# Mutating an antibody Fv against a Clostridiaceae monooxygenase

The target was antibiotic biosynthesis monooxygenase from Clostridiaceae bacterium: MKTIIADFKVMPNKLEQFLSLAKELHSKTLTEEGNVSYIFCKKPDSTYDFAFFEVWHDDLAIEKHNRSEHFTRLIPQMVELCEGEPIVQMYEVYNFEAD

The starting Fv, with its heavy chain (HC) and light chain (LC) each numbered sequentially: VH: QVQLPESGPRLVKPSETLSLTCSVSGEVKHHLLYEWTWIRQHPGKGLEWIGNILFGVFTYYSPSLKTRLTISIDTSKNQFYLRLNSATAADTAVYYCARFFIGSDSELFNDEDGGVWGQGTTVTVSS VL: DIVMTQSPLSLPVTPGEPASISCRSSQSLVDEFIRRSLDWYLQKPGQSPQLLIYLNSNRFSGVPDRFSGSGSGTYFTLKISRVEAEDVGVYYCMQTFQLPLTFGQGTKVEIK

Backbone model:
Amino acid sequence: MKTIIADFKVMPNKLEQFLSLAKELHSKTLTEEGNVSYIFCKKPDSTYDFAFFEVWHDDLAIEKHNRSEHFTRLIPQMVELCEGEPIVQMYEVYNFEAD
Amino acid sequence: QVQLPESGPRLVKPSETLSLTCSVSGEVKHHLLYEWTWIRQHPGKGLEWIGNILFGVFTYYSPSLKTRLTISIDTSKNQFYLRLNSATAADTAVYYCARFFIGSDSELFNDEDGGVWGQGTTVTVSS
Amino acid sequence: DIVMTQSPLSLPVTPGEPASISCRSSQSLVDEFIRRSLDWYLQKPGQSPQLLIYLNSNRFSGVPDRFSGSGSGTYFTLKISRVEAEDVGVYYCMQTFQLPLTFGQGTKVEIK
């Protein structure tokens, strides 16, 4: 099981447009069979800093997501509304019992 | 215009590591929206996709090379890299770097974003 | 892995005449959630490959309108309505649907 954190810093004049796209991306991503969790969050001390906190079953699920119609249509538009490039981090769920 | 010159040693001894650098020249927006890709072509043969990197973190490798292959990117230097450990004569090929835009809406990016390839570099693995 | 099979492997042509190349996949390249499918490339003699057609039928920027792509599922076609001398080289289909990405064997187009 894999966890992804994707951080976005939205341009001040682009917030409404970004949130509209993020809402659609969120809604469609929840329909993917391989998605375990997909949570859109705002940093508490910022108007323009957002993140997706994601949990996926496996690498195949992430591959299908990254190649999906909604990802490939919406993500480029969302990135255009941001300052700089998103920061994406990936983790594996640790299994304490395997030690 | 975006160009992707490949560089690295052209002769590699068996069991050594094949290492290539793809340098990106020209203006590139949103490095993370591209699949930064390595493809090779064996002498007199067709094209073989060997792996890519997306968002700087999602690496995908051809199953036949997975145990020996590492692909990485340094966006601050506009470079991405291929390392293929334990080289054999079967790794002799022309190596291409390429980038492919992930999106379906080309209006967000210029016309050059739809599959830019380097000129290729020949790597020979021989004693 | 998805196997891509091109036909013919060699295609001698007379300038001004049409040409047609087919590509068949070992499984369907259609999915409810995946938009990726198949691209066509030309590798001219001594050059790196260049994109002609993406997503089955879309011409890439700067590609002449004599090139057209069609098909879906498991069968795809690239057509050249009137072959020109500059069109010689090896044509490849590449499925973009599923990793690892895979190419057809190539079709060598040359002037009779």

All structures and binding outcomes here were computed, and none was measured.

Variant 1. With HC His30Arg and LC Arg35Tyr, the Fv was expected to bind about as well as its parent, the starting design. In CDR-H1, Arg30 replaced histidine's hydrogen bond to target Glu80 with a salt bridge. LC Tyr35 still lay against target Glu69 and added a backbone hydrogen bond with target Arg67, but HC His31 lost a hydrogen bond to target Glu85. Neither mutation was kept.

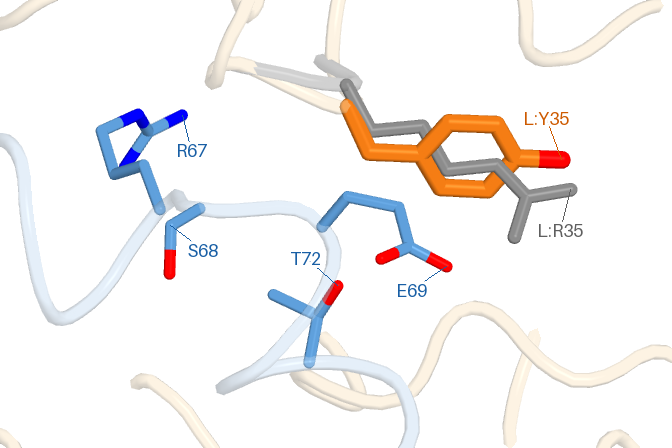
LC Arg35Tyr near target Arg67, Ser68, Glu69 and Thr72, with the old side chain gray, the new one orange and target residues blue. Throughout, dashed lines are the polar contacts of just the one model drawn; the text counts only contacts that most of the models share.

Variant 2. Pairing HC His30Arg with LC Thr96Val gave what was expected to be a stronger binder, which became the parent. Arg30 again formed a salt bridge with target Glu80, a natural partner for its positive charge. Val96 preserved threonine's backbone hydrogen bond to target Arg67, while HC Phe55 and Phe58 gained packing on target Ile75 and Asn66, respectively. Neither mutation could be credited alone.

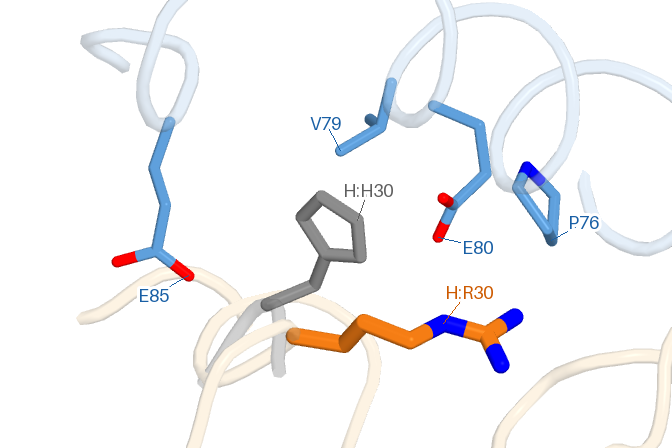
HC His30Arg near target Pro76, Val79, Glu80 and Glu85.

Variant 3. The reversion HC Arg30His, together with LC Arg36His, was expected to make a weaker binder. The salt bridge to target Glu80 returned to a hydrogen bond, and the new packing by HC Phe55 and Phe58 disappeared. LC His36 removed a positive charge from beside target Arg67, but any relief apparently fell short of the losses.

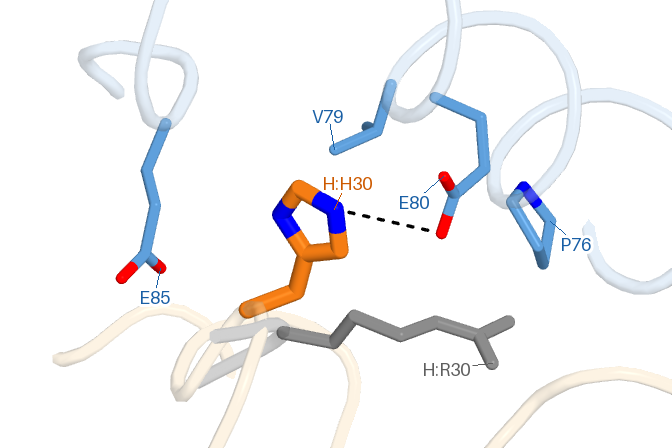
HC Arg30His near target Pro76, Val79, Glu80 and Glu85.

Variant 4. A weaker binder was also predicted from HC Ser104Gly and LC Gln98Glu. In CDR-H3, Ser104 had packed against target Thr72 and hydrogen-bonded to it through both backbone and side chain. Glycine, flexible and lacking a hydroxyl, held no stable contact, which probably contributed. LC position 98 only grazed target Arg67 with either residue.

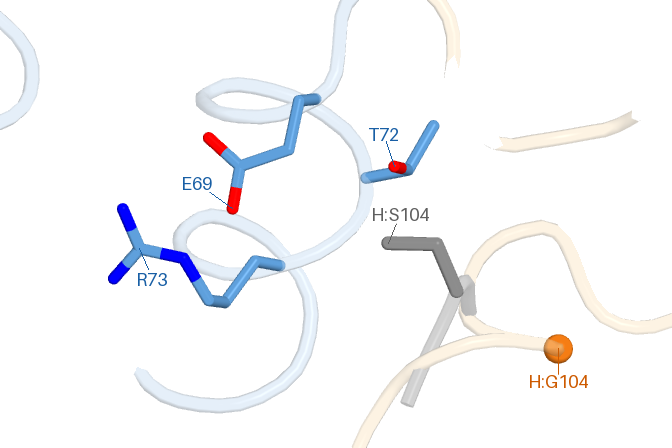
HC Ser104Gly near target Glu69, Thr72 and Arg73.

Variant 5. HC Leu54Asn and Tyr60Ser, both in CDR-H2, were expected to weaken binding. Leu54 had rested on target Asn66, while Tyr60 had hydrogen-bonded to that residue and packed against target Glu63. Asn54 made no lasting contact, and the short Ser60 scarcely reached Glu63. Thinning both contacts at once may have been the cost.

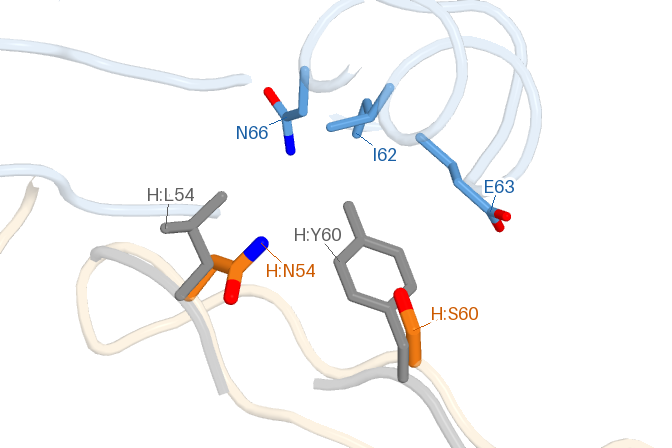
HC Tyr60Ser and Leu54Asn near target Ile62, Glu63 and Asn66.

Variant 6. The variant carrying HC Lys29Glu and LC Phe97Met was expected to be a weaker binder. Neither residue at HC position 29 steadily touched the target, and Met97 gained a backbone hydrogen bond to target Arg67. These local contacts did not explain the decline, although HC Phe55 and Phe58 again lost some packing.

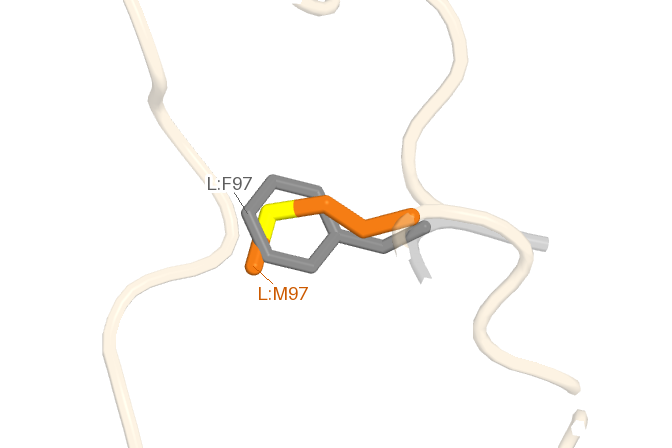
LC Phe97Met, with no target residue close enough to be drawn.

Variant 7. HC His31Trp and Leu32Ser produced a predicted stronger binder, and both were carried into the new parent. Each position kept its backbone hydrogen bond to target Glu85. Ser32 gave up leucine's packing on target Glu85 and Pro86 but added a hydrogen bond to Glu85, whose carboxylate suits a small hydroxyl donor. HC Arg30 also gained hydrogen bonds to the backbone of target Cys82 and Gly84, suggesting that the pair seated CDR-H1 better.

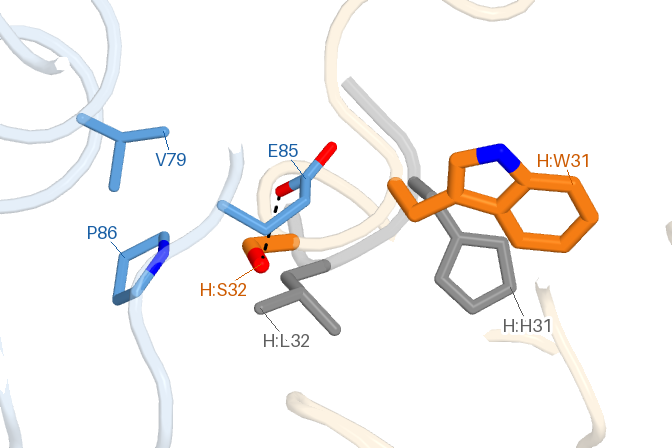
HC Leu32Ser and His31Trp near target Val79, Glu85 and Pro86.

Variant 8. Predicted binding was essentially unchanged by HC Val57Ile and LC Phe97Tyr. The longer Ile57 extended valine's contact with target Val88 along the strand to Gln89 and Met90, while Tyr97, like phenylalanine, only brushed target Arg67. The wider contact brought no evident gain, and the parent was retained.

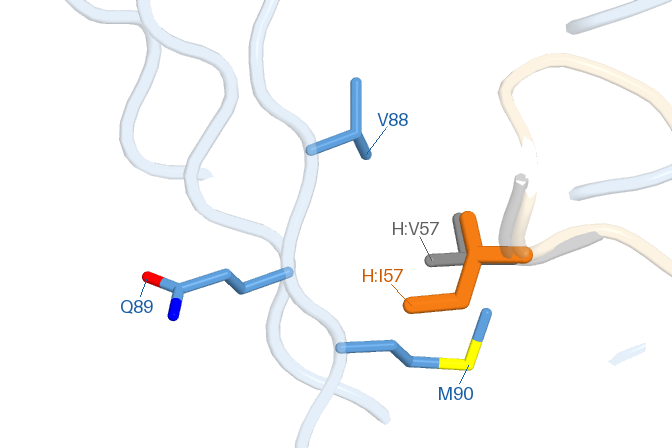
HC Val57Ile near target Val88, Gln89 and Met90.

Variant 9. HC Phe101Tyr with Leu108Met was expected to be an equivalent binder. Tyr101 largely lost phenylalanine's contact with target Pro76, and Met108 kept leucine's packing on target Gln77 but not Arg73. These CDR-H3 contacts seemed to tolerate some loosening.

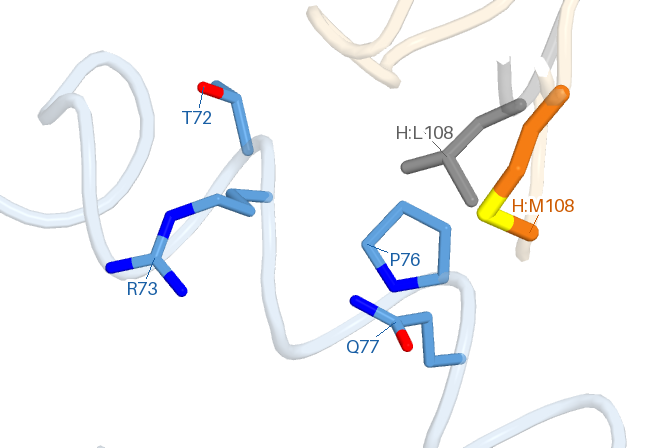
HC Leu108Met near target Thr72, Arg73, Pro76 and Gln77.

Variant 10. Combining HC Ser32Asp with LC Arg35Tyr was expected to give a much weaker binder. Asp32 lost serine's hydrogen bonds to target Glu85 and placed a negative charge beside it, and HC Arg30 lost its salt bridge to target Glu80. Tyr35 still packed on target Glu69 and had been tolerated in variant 1, so repulsion at position 32 was the likelier cause.

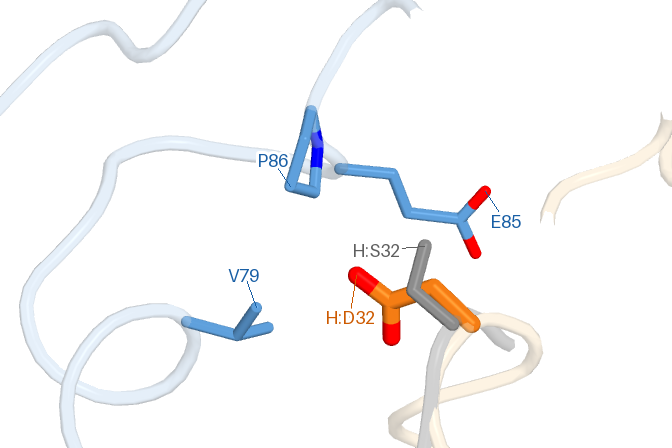
HC Ser32Asp near target Val79, Glu85 and Pro86.

Variant 11. HC Tyr60Arg and Ile102Asp yielded a predicted weaker binder. Arg60 formed a salt bridge with target Glu63, but lost tyrosine's hydrogen bond to target Asn66 and approached the like-charged target Arg67. Asp102 gave up isoleucine's packing on target Pro76, a nonpolar ring poorly suited to a carboxylate. The salt bridge from HC Arg30 to target Glu80 also vanished.

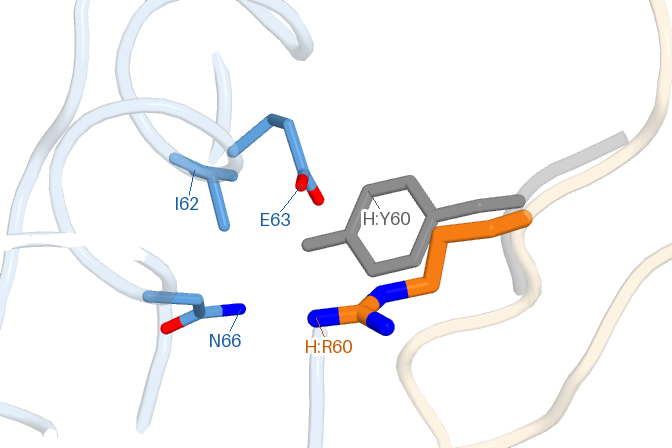
HC Tyr60Arg near target Ile62, Glu63 and Asn66.

Variant 12. With HC Phe58Tyr and Gly103Val, the Fv was again expected to be a weaker binder. Tyr58 touched the same mostly hydrophobic patch as phenylalanine, where its hydroxyl may have been poorly accommodated. Val103 packed on target Pro76, which glycine had only skimmed, but HC Phe101 and Ser104 lost packing, so crowding in CDR-H3 was also plausible.

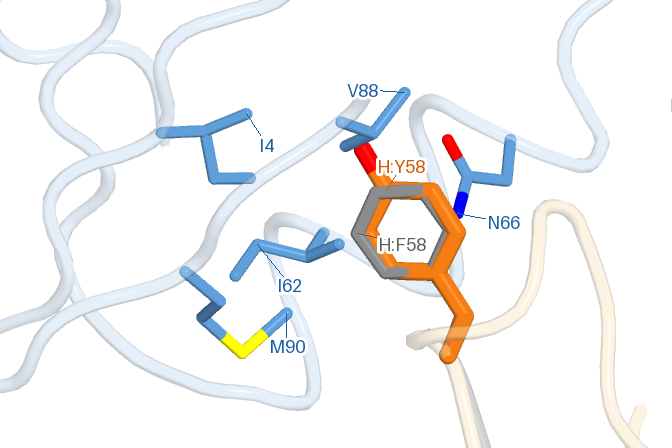
HC Phe58Tyr near target Ile4, Ile62, Asn66, Val88 and Met90.

Variant 13. LC Phe33Glu and Leu101Glu left the expected binding about level with the parent's. Glu33 preserved the backbone hydrogen bond with target Glu69, which needs no particular side chain. Glu101 turned leucine's faint contact with target Arg67 into a salt bridge, perhaps offset by the packing that HC Arg30 and Ser104 lost.

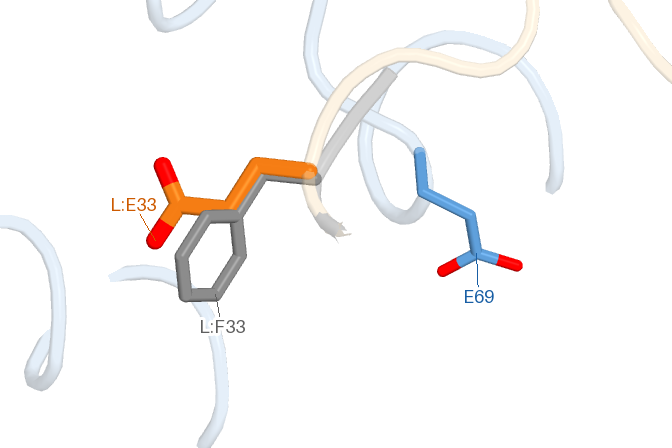
LC Phe33Glu near target Glu69.

Variant 14. HC Arg30Ile with Tyr60Pro was expected to be a comparable binder. Ile30 still packed on target Val79 and Glu80 but lacked arginine's salt bridge and hydrogen bonds, and Pro60 kept only a trace of contact with target Glu63. The contacts did not explain this tolerance, but neither original residue appeared indispensable.

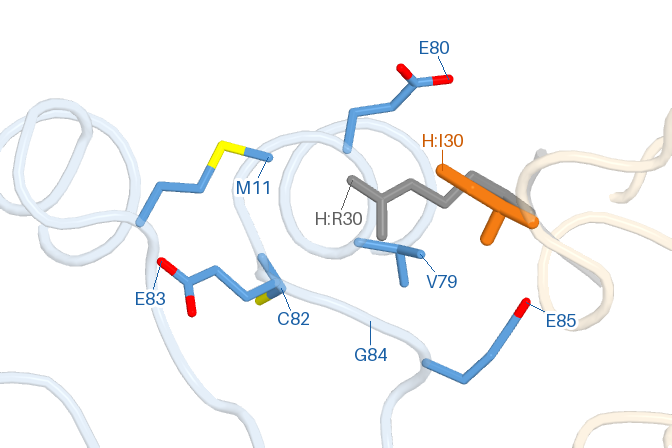
HC Arg30Ile near target Met11, Val79, Glu80 and Cys82 through Glu85.

Variant 15. Little change in binding was predicted for HC Leu54Thr and Val57Ile. Thr54 lost leucine's contact with target Asn66, while Ile57 reached target Gln89 as well as Val88. Since Val57Ile had also appeared in the neutral variant 8, leucine's contact was probably dispensable here.

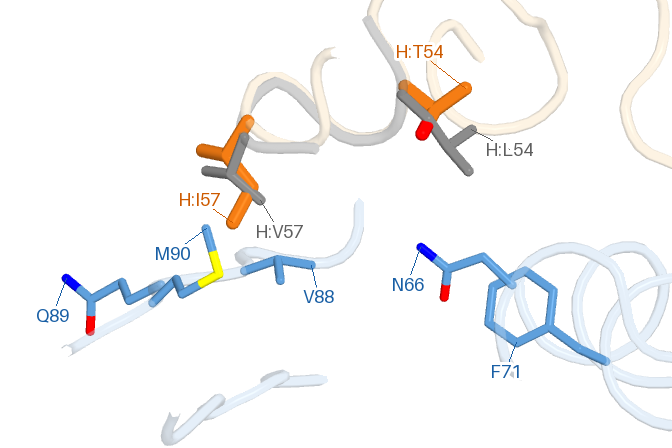
HC Val57Ile and Leu54Thr near target Asn66, Phe71, Val88, Gln89 and Met90.

Variant 16. HC Arg30Ile and Leu54His together were expected to make a much weaker binder. The Fv shifted on the target: Ile30 exchanged arginine's contacts for a backbone hydrogen bond to target Glu85, His54 hardly met target Asn66, and HC Ser32 lost its hydrogen bonds to Glu85. Ile30 had been tolerated in variant 14, which pointed to His54 or to the combination.

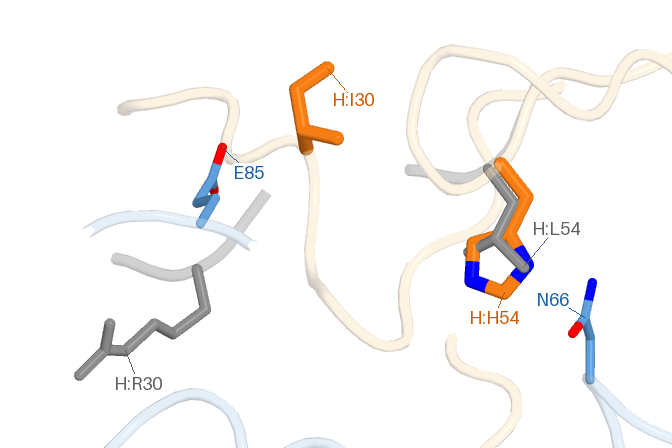
HC Arg30Ile and Leu54His near target Asn66 and Glu85, with the old binder laid onto the new pose.

Variant 17. For HC Ser104Thr and LC Arg36Lys, the expectation was a binder of similar strength, so the parent stayed. Threonine retained a hydroxyl and serine's hydrogen bonds to target Thr72, unlike glycine in variant 4. Lys36 only grazed target Arg67 and Thr72, easing arginine's close approach to a like charge without apparent benefit.

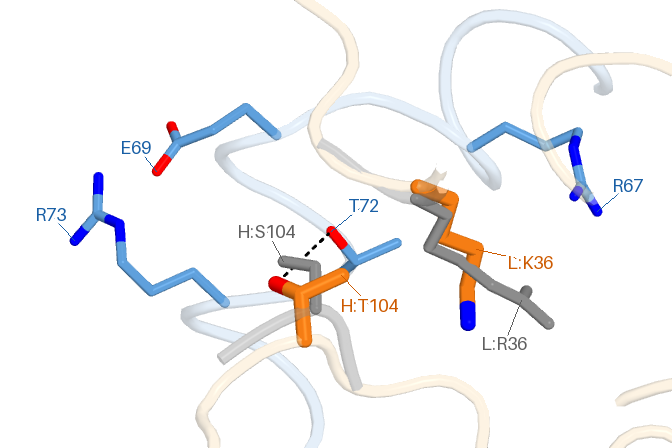
HC Ser104Thr and LC Arg36Lys near target Arg67, Glu69, Thr72 and Arg73.

The best design overall was variant 7, carrying HC His30Arg, His31Trp and Leu32Ser with LC Thr96Val. Its interface was predicted with confidence, and it was expected to be a much stronger binder than the starting Fv.

Its sequence was: VH: QVQLPESGPRLVKPSETLSLTCSVSGEVKRWSLYEWTWIRQHPGKGLEWIGNILFGVFTYYSPSLKTRLTISIDTSKNQFYLRLNSATAADTAVYYCARFFIGSDSELFNDEDGGVWGQGTTVTVSS VL: DIVMTQSPLSLPVTPGEPASISCRSSQSLVDEFIRRSLDWYLQKPGQSPQLLIYLNSNRFSGVPDRFSGSGSGTYFTLKISRVEAEDVGVYYCMQVFQLPLTFGQGTKVEIK

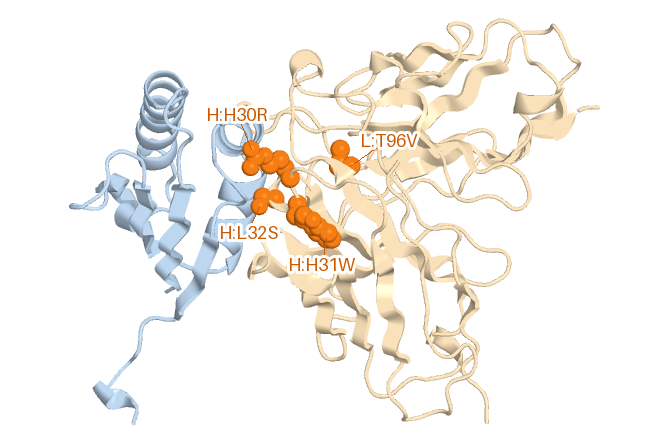
The whole final complex, with the target pale blue, the binder pale orange and side chains that differ from the start as orange spheres.

For this target, the predictions favored hydrogen-bond donors in CDR-H1 facing the acidic stretch from target Glu80 to Glu85. Arginine suited HC position 30, though isoleucine could be tolerated, and serine suited position 32 alongside Trp31. They also favored keeping HC Phe55 and Phe58 on the hydrophobic surface formed by target Ile4, Ile62, Phe71, Ile75, Val88 and Met90. In CDR-H3, the preferred designs had a nonpolar HC residue 102 on target Pro76 and a small hydroxyl side chain at 104 for target Thr72. HC Glu35 paired with target Arg67, while LC positions 33 and 96 bonded through the backbone and accepted different side chains.

Because mutations came in pairs, these preferences remained inferences. The predictions argued most against an acid at HC position 32 and against His54 combined with Ile30, and gave no support to adding a salt bridge at the expense of neighboring contacts.